# Nanobody variants against a Pseudoalteromonas DUF721 domain-containing protein

Target sequence: MTKTEKRLEKALIQQLTQACEALKATCPSFCYLSHTGSMKKLDATLKVQLYCTQPLSKSELSQALVHLNHHLEALSCSLKTHQVKVIIEPTS

Starting nanobody (VHH): EVQLVESGGGVVQPGGSLRLSCAASGFTVRTSVMYWYRQAAGIERELIASIGPSGRAIYVKSVKGRFTISRDNSENTMYLQMNSLRAEDTGLYYCATLAFSYTLKRYVFHWGQGTLVTVSS

Computed backbone of the complex, before any changes:
Amino acid sequence: MTKTEKRLEKALIQQLTQACEALKATCPSFCYLSHTGSMKKLDATLKVQLYCTQPLSKSELSQALVHLNHHLEALSCSLKTHQVKVIIEPTS
Amino acid sequence: EVQLVESGGGVVQPGGSLRLSCAASGFTVRTSVMYWYRQAAGIERELIASIGPSGRAIYVKSVKGRFTISRDNSENTMYLQMNSLRAEDTGLYYCATLAFSYTLKRYVFHWGQGTLVTVSS
Repeated sequence: MTKTEKRLEKALIQQLTQACEALKATCPSFCYLSHTGSMKKLDATLKVQLYCTQPLSKSELSQALVHLNHHLEALSCSLKTHQVKVIIEPTS
Repeated sequence: EVQLVESGGGVVQPGGSLRLSCAASGFTVRTSVMYWYRQAAGIERELIASIGPSGRAIYVKSVKGRFTISRDNSENTMYLQMNSLRAEDTGLYYCATLAFSYTLKRYVFHWGQGTLVTVSS
């Protein structure tokens, strides 16, 4: 990765960490998140995986997108519903 | 120390209006992501409106067009203007923010105490 791409990746991780803290506080079934995407075309390739103990309702997913997109705004980037996947993890 | 204090709740008839305030200290409202949540009896808190650092506001469908989120940076205060109130808007209204804790060296989500809104005939 170039210097610019490394800086973008660091900024992305910082913003997603903030979104993760907001989701932990506001979404009872949410545990943690991960991301995939190319720093060369982040706005086109970013995908986020939400690891949860139960499926999210349409309302809960919409709220998660609000948190994610407020933080991603700092990177001129936003997620649509198809870029977010909920993965169900057992509670223990 | 981050503090959020909501005010402006009360009893109002259907179709009425209320303006909620969220007075903030320990962080700057202008540069923060801030939220309004509400909680009706028997239901988990739900996000109803938010405002980001750029001033972009997002509303859930049930309040869009009736509620307006805003902020006054000189007073370090966020507002929720609620118009055309309905019985289903009854609940405890919270403001919230994500703020950096220098003590914990991480971002922490903070809630206010809530202000009660009752819409009844």

The site on this DUF721 domain-containing protein is mostly helical and spans two stretches. In the first, target Gln18, Glu21, Ala22, Ala25 and Thr26 meet the binder's CDR3 (Leu98, Tyr107, Phe109) and framework (Tyr37, Trp111). In the second, binder Tyr35 and Tyr37 hydrogen-bond to target His67, while binder Val33, Ser50 and Ile58 gather around target His70.

Numbering is sequential along each chain and follows no antibody scheme. All structures and binding effects described here are computed predictions, not measurements.

## 1. F109R

With F109R in CDR3, predicted affinity is much lower. Binder Phe109 rests against target Ala22, Ala25 and Thr26, whereas the mutant cannot be placed reliably. These small, uncharged side chains probably offer nothing to offset burying an arginine.

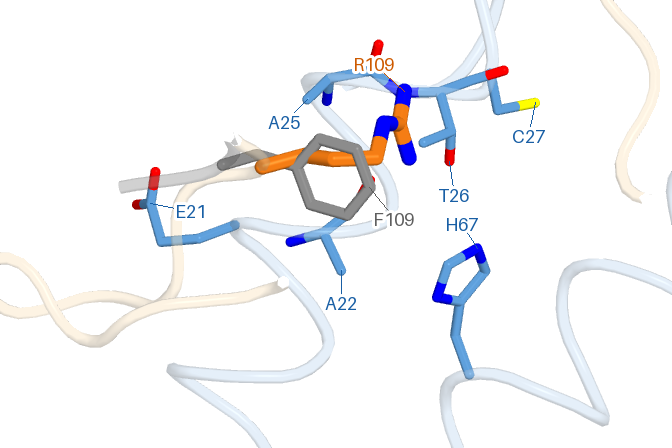
F109R overlaid on the earlier pose near target Ala22, Ala25 and Thr26, with the old side chain gray, the new one orange and target residues blue. Only one of the repeated predictions is pictured each time, with dashes for its possible hydrogen bonds; the discussion ignores those that don't recur across predictions.

## 2. G52R

G52R in CDR2 is predicted to be strongly deleterious. Binder Gly52 just grazes target His70, and with arginine no dependable binding mode emerges. There may be too little room for a long side chain.

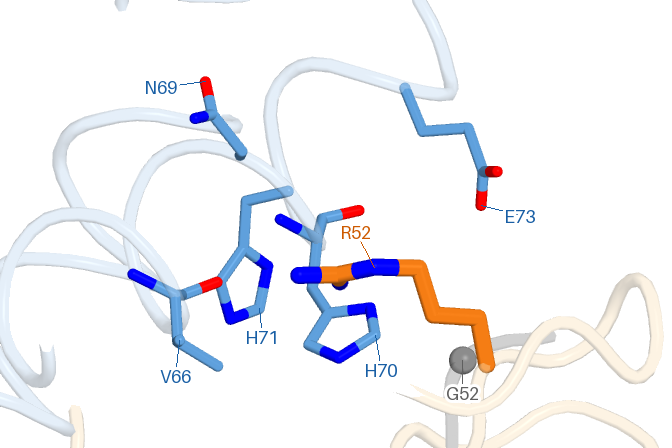
G52R overlaid on the earlier pose near target Asn69, His70 and Glu73.

## 3. Y107R/F109Y

The CDR3 pair Y107R/F109Y comes out far behind in the prediction. Binder Tyr107 originally lies against target Gln18, and binder Phe109 covers the alanine patch; the mutant's placement is uncertain. Losing one ring or burying a hydroxyl on the other could be responsible.

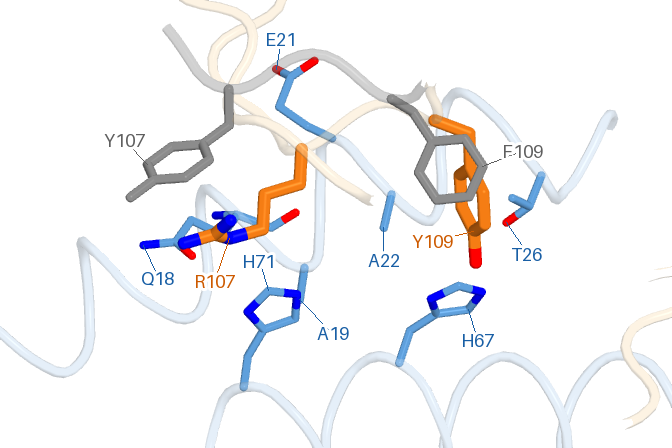
Y107R/F109Y overlaid on the earlier pose near target Gln18, Ala22 and Thr26.

## 4. V33I

Predicted affinity is higher with V33I in CDR1, and the edit is carried forward. Isoleucine keeps valine's packing against target His70 and also reaches His71, while binder Phe109 gains contact with target His67. The extra carbon plausibly fills space beside the histidine rings.

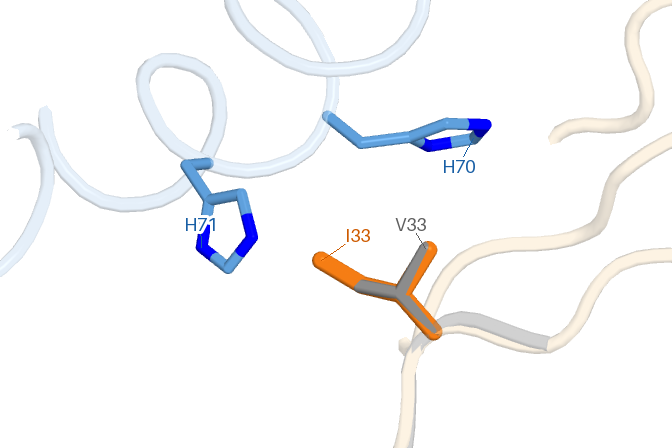
V33I beside target His70 and His71.

## 5. Y35W

Y35W in CDR1 falls far behind the best design so far in the prediction. Binder Tyr35 both packs against and hydrogen-bonds to target His67, but the mutant has no convincing pose. Tryptophan is bulkier and lacks the hydroxyl, so it probably cannot reproduce that fit.

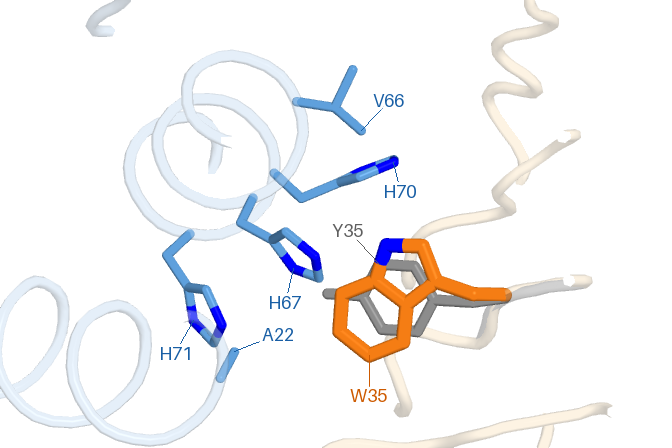
Y35W overlaid on the earlier pose near target His67, His70 and His71.

## 6. P53R/A57K

P53R/A57K in CDR2 is predicted to be strongly beneficial, and both edits are kept. Binder Pro53 has no consistent partner, whereas Arg53 hydrogen-bonds to target Gln15 and Gln18, whose amides suit its donor groups. Position 57 makes no lasting contact before or after. The new bonds, added positive charge or removal of proline could each contribute, and this mutant does not separate them.

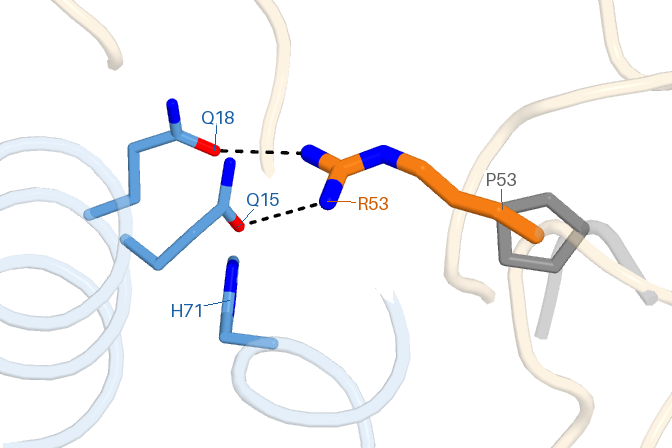
P53R with target Gln15, Gln18 and His71.

## 7. R56N

R56N in CDR2 is predicted to be neutral and is not kept. Binder Arg56 only brushes target Asn69, His70 and Glu73, and asparagine still skims the last two. Such glancing contacts appear not to require arginine's length or charge.

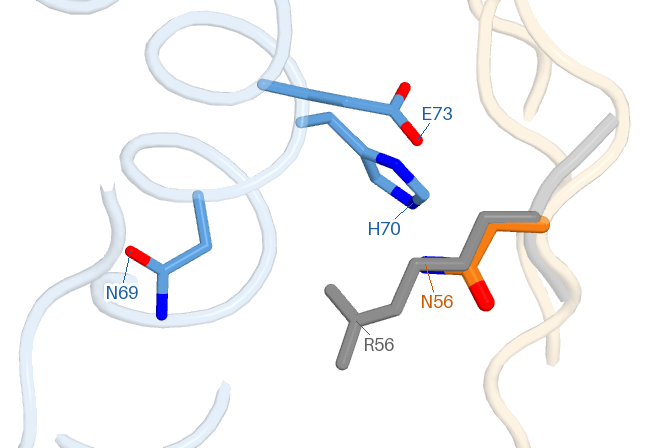
R56N near target Asn69, His70 and Glu73.

## 8. Y35L

Predicted affinity drops sharply with Y35L. The mutant cannot be positioned with confidence, and leucine offers neither the ring nor the hydroxyl that binder Tyr35 presents to target His67. Together with Y35W, this suggests that hydrophobic bulk alone is insufficient.

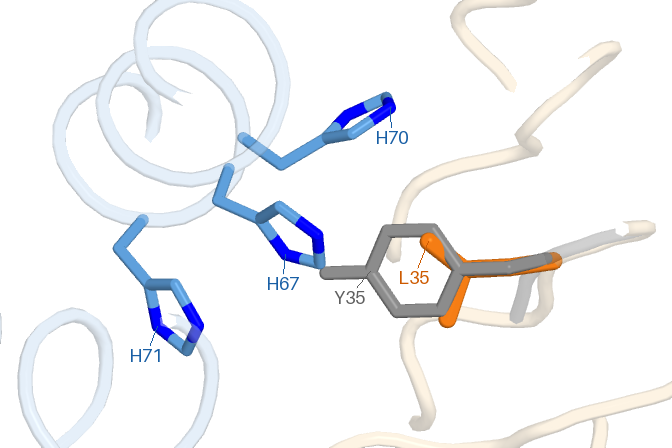
Y35L overlaid on the earlier pose near target His67, His70 and His71.

## 9. R53K

R53K leaves predicted affinity about the same, so arginine stays. Its hydrogen bonds to target Gln15 and Gln18 give way to faint lysine contacts with those residues and Glu73. The bonds therefore seem unlikely to explain the gain from P53R/A57K; charge or loss of proline remains plausible.

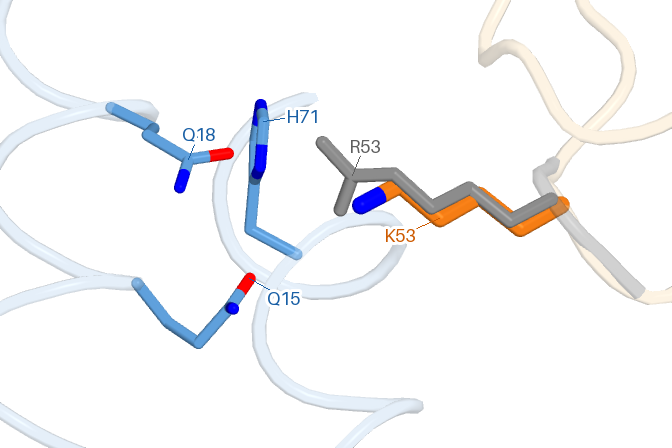
R53K near target Gln15, Gln18 and His71.

## 10. R106G

R106G in CDR3 comes out level in the prediction and is set aside. In the best design so far, binder Arg106 forms a salt bridge with target Glu21, while glycine has no regular contact. The bridge may add little, as is common when water competes for charged groups.

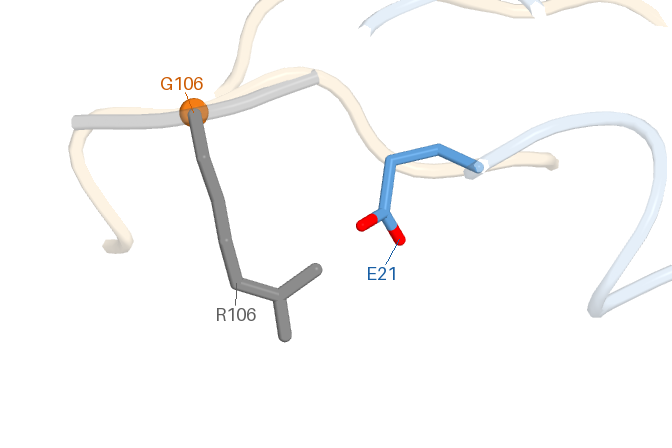
R106G near target Glu21.

## 11. G52K/R56L

For G52K/R56L in CDR2, predicted affinity is much lower. The binder adopts another pose, and both positions lose their light contacts around target His70. Crowding at position 52 would agree with G52R, although an effect of Leu56 cannot be excluded.

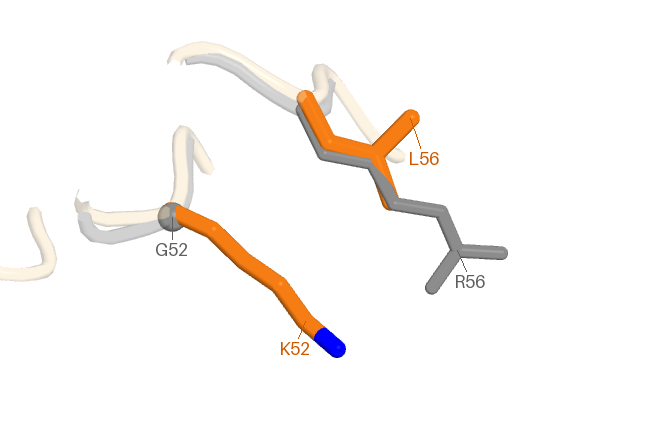
G52K/R56L with the earlier binder overlaid on the mutant's pose and no target residue close enough to draw.

## 12. Y35T/G52T

The prediction puts Y35T/G52T far behind. Binder Tyr35 and Gly52 normally sit at target His67 and His70, respectively, but no reliable complex emerges with the threonines. Both positions are sensitive to single edits, so either change could account for the loss.

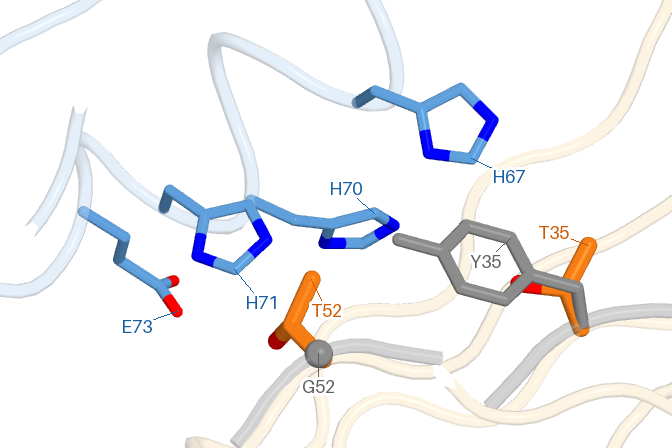
Y35T/G52T overlaid on the earlier pose near target His67 and His70.

## 13. T103R

T103R in CDR3 is predicted to be neutral and is not adopted. Neither side chain engages the target consistently. The salt bridge from binder Arg106 to target Glu21 disappears, again suggesting that it is dispensable.

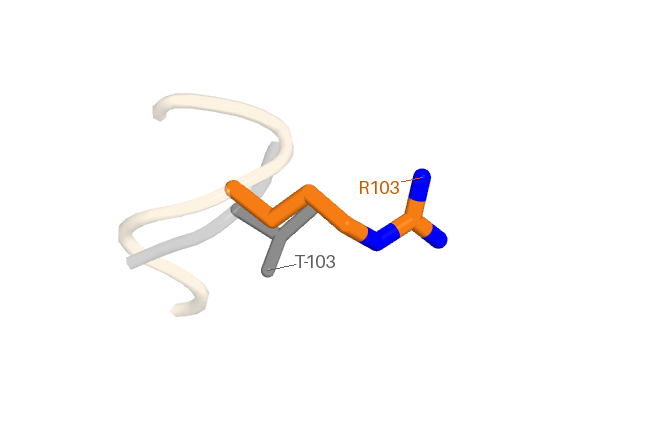
T103R, with no target residue close enough to draw.

## 14. I33Q/S54N

I33Q/S54N, spanning CDR1 and CDR2, is predicted to be highly deleterious. In a changed pose, binder position 33 trades target His70 and His71 for Glu21, and position 54 loses its hydrogen bond to target Glu73. Weaker nonpolar packing or the missing bond might explain this, but neither edit is isolated.

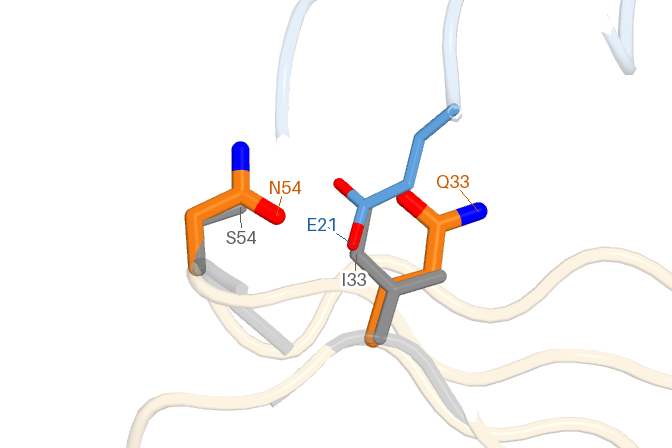
I33Q/S54N near target Glu21, with the earlier binder overlaid on the mutant's pose.

## 15. S50K

Predicted affinity is far lower with S50K in CDR2. Binder Ser50 nestles against target His70 and hydrogen-bonds to it; with lysine, the binder repositions and this residue finds no stable partner. The space probably suits a short hydroxyl side chain better than a long, charged one.

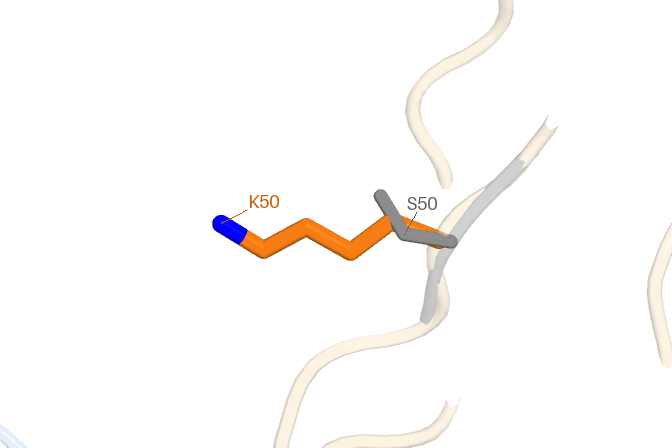
S50K with the earlier binder overlaid on the mutant's pose and no target residue within drawing range.

## 16. R56H/R106F

R56H/R106F trails by a wide margin in the prediction. Beforehand, binder Arg56 skims target Asn69, His70 and Glu73, and binder Arg106 pairs with target Glu21; afterwards, the pose is unresolved. Each arginine can be replaced singly without clear cost, so those contacts do not explain the result.

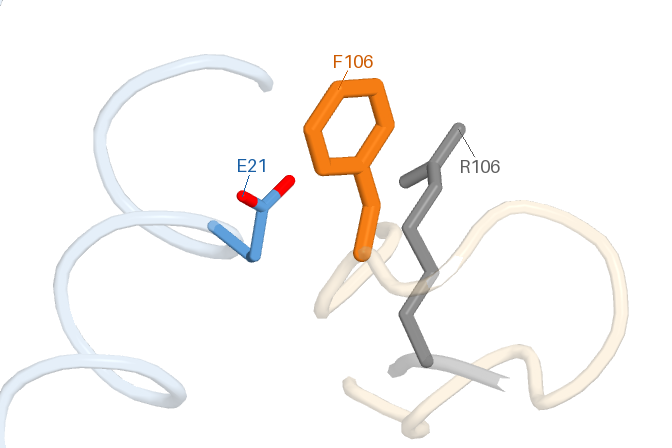
R106F overlaid on the earlier pose near target Glu21.

## 17. F109I

F109I gives much lower predicted affinity. Isoleucine retains target Ala22 and Ala25 but no longer reaches Thr26 or His67, and binder Leu98 loses its packing against target Glu21. Alongside F109R, this suggests a need for both the breadth and the nonpolar face of phenylalanine.

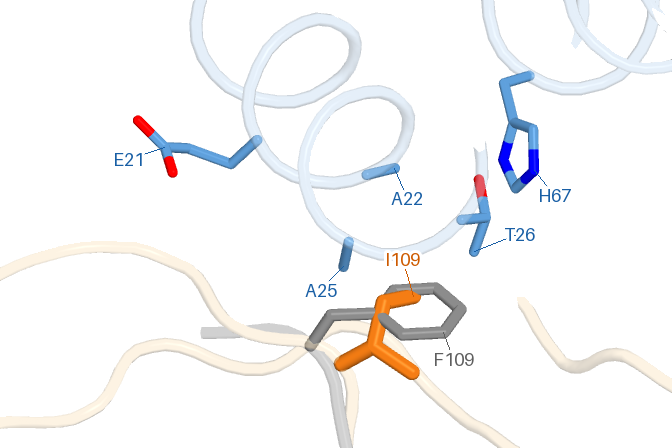
F109I with target Ala22, Ala25, Thr26 and His67.

## The best design and what the target wants

The highest-ranked design is mutant 6, which carries V33I/P53R/A57K. Its predicted affinity is much higher than that of the start, and its interface is modelled with confidence.

Final sequence: EVQLVESGGGVVQPGGSLRLSCAASGFTVRTSIMYWYRQAAGIERELIASIGRSGRKIYVKSVKGRFTISRDNSENTMYLQMNSLRAEDTGLYYCATLAFSYTLKRYVFHWGQGTLVTVSS

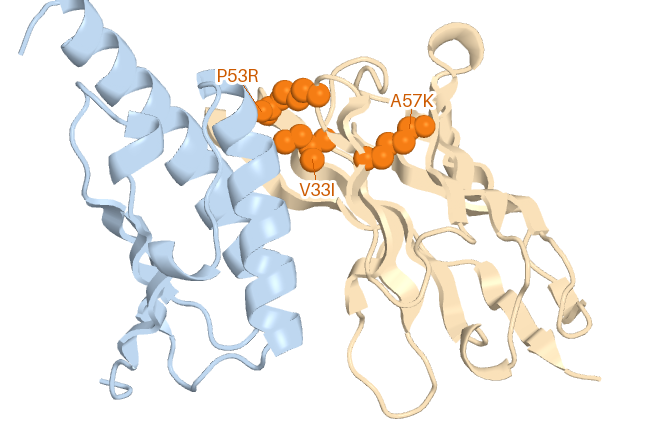
The whole final complex, with the target pale blue, the binder pale orange and side chains that differ from the start as orange spheres.

The predictions favor a close fit around the target's histidines and its neighboring alanine patch. On the binder, that means Phe109's ring across target Ala22, Ala25, Thr26 and His67, and Tyr35's ring and hydroxyl at target His67. Around target His70, they favor nonpolar Ile33 and small Ser50 and Gly52 on the binder. They also favor arginine or lysine at binder position 53 together with Lys57, although the share of each is unresolved. Binder Tyr37, Leu47, Ile58, Leu98 and Trp111 add contacts whose importance is untested.

Binder positions 56, 103 and 106 each tolerate the single edit tried, though the R56H/R106F pair is costly. Above all, the predictions argue against long, charged side chains at binder positions 50 and 52, and against replacing Tyr35 or Phe109, even with other hydrophobic residues.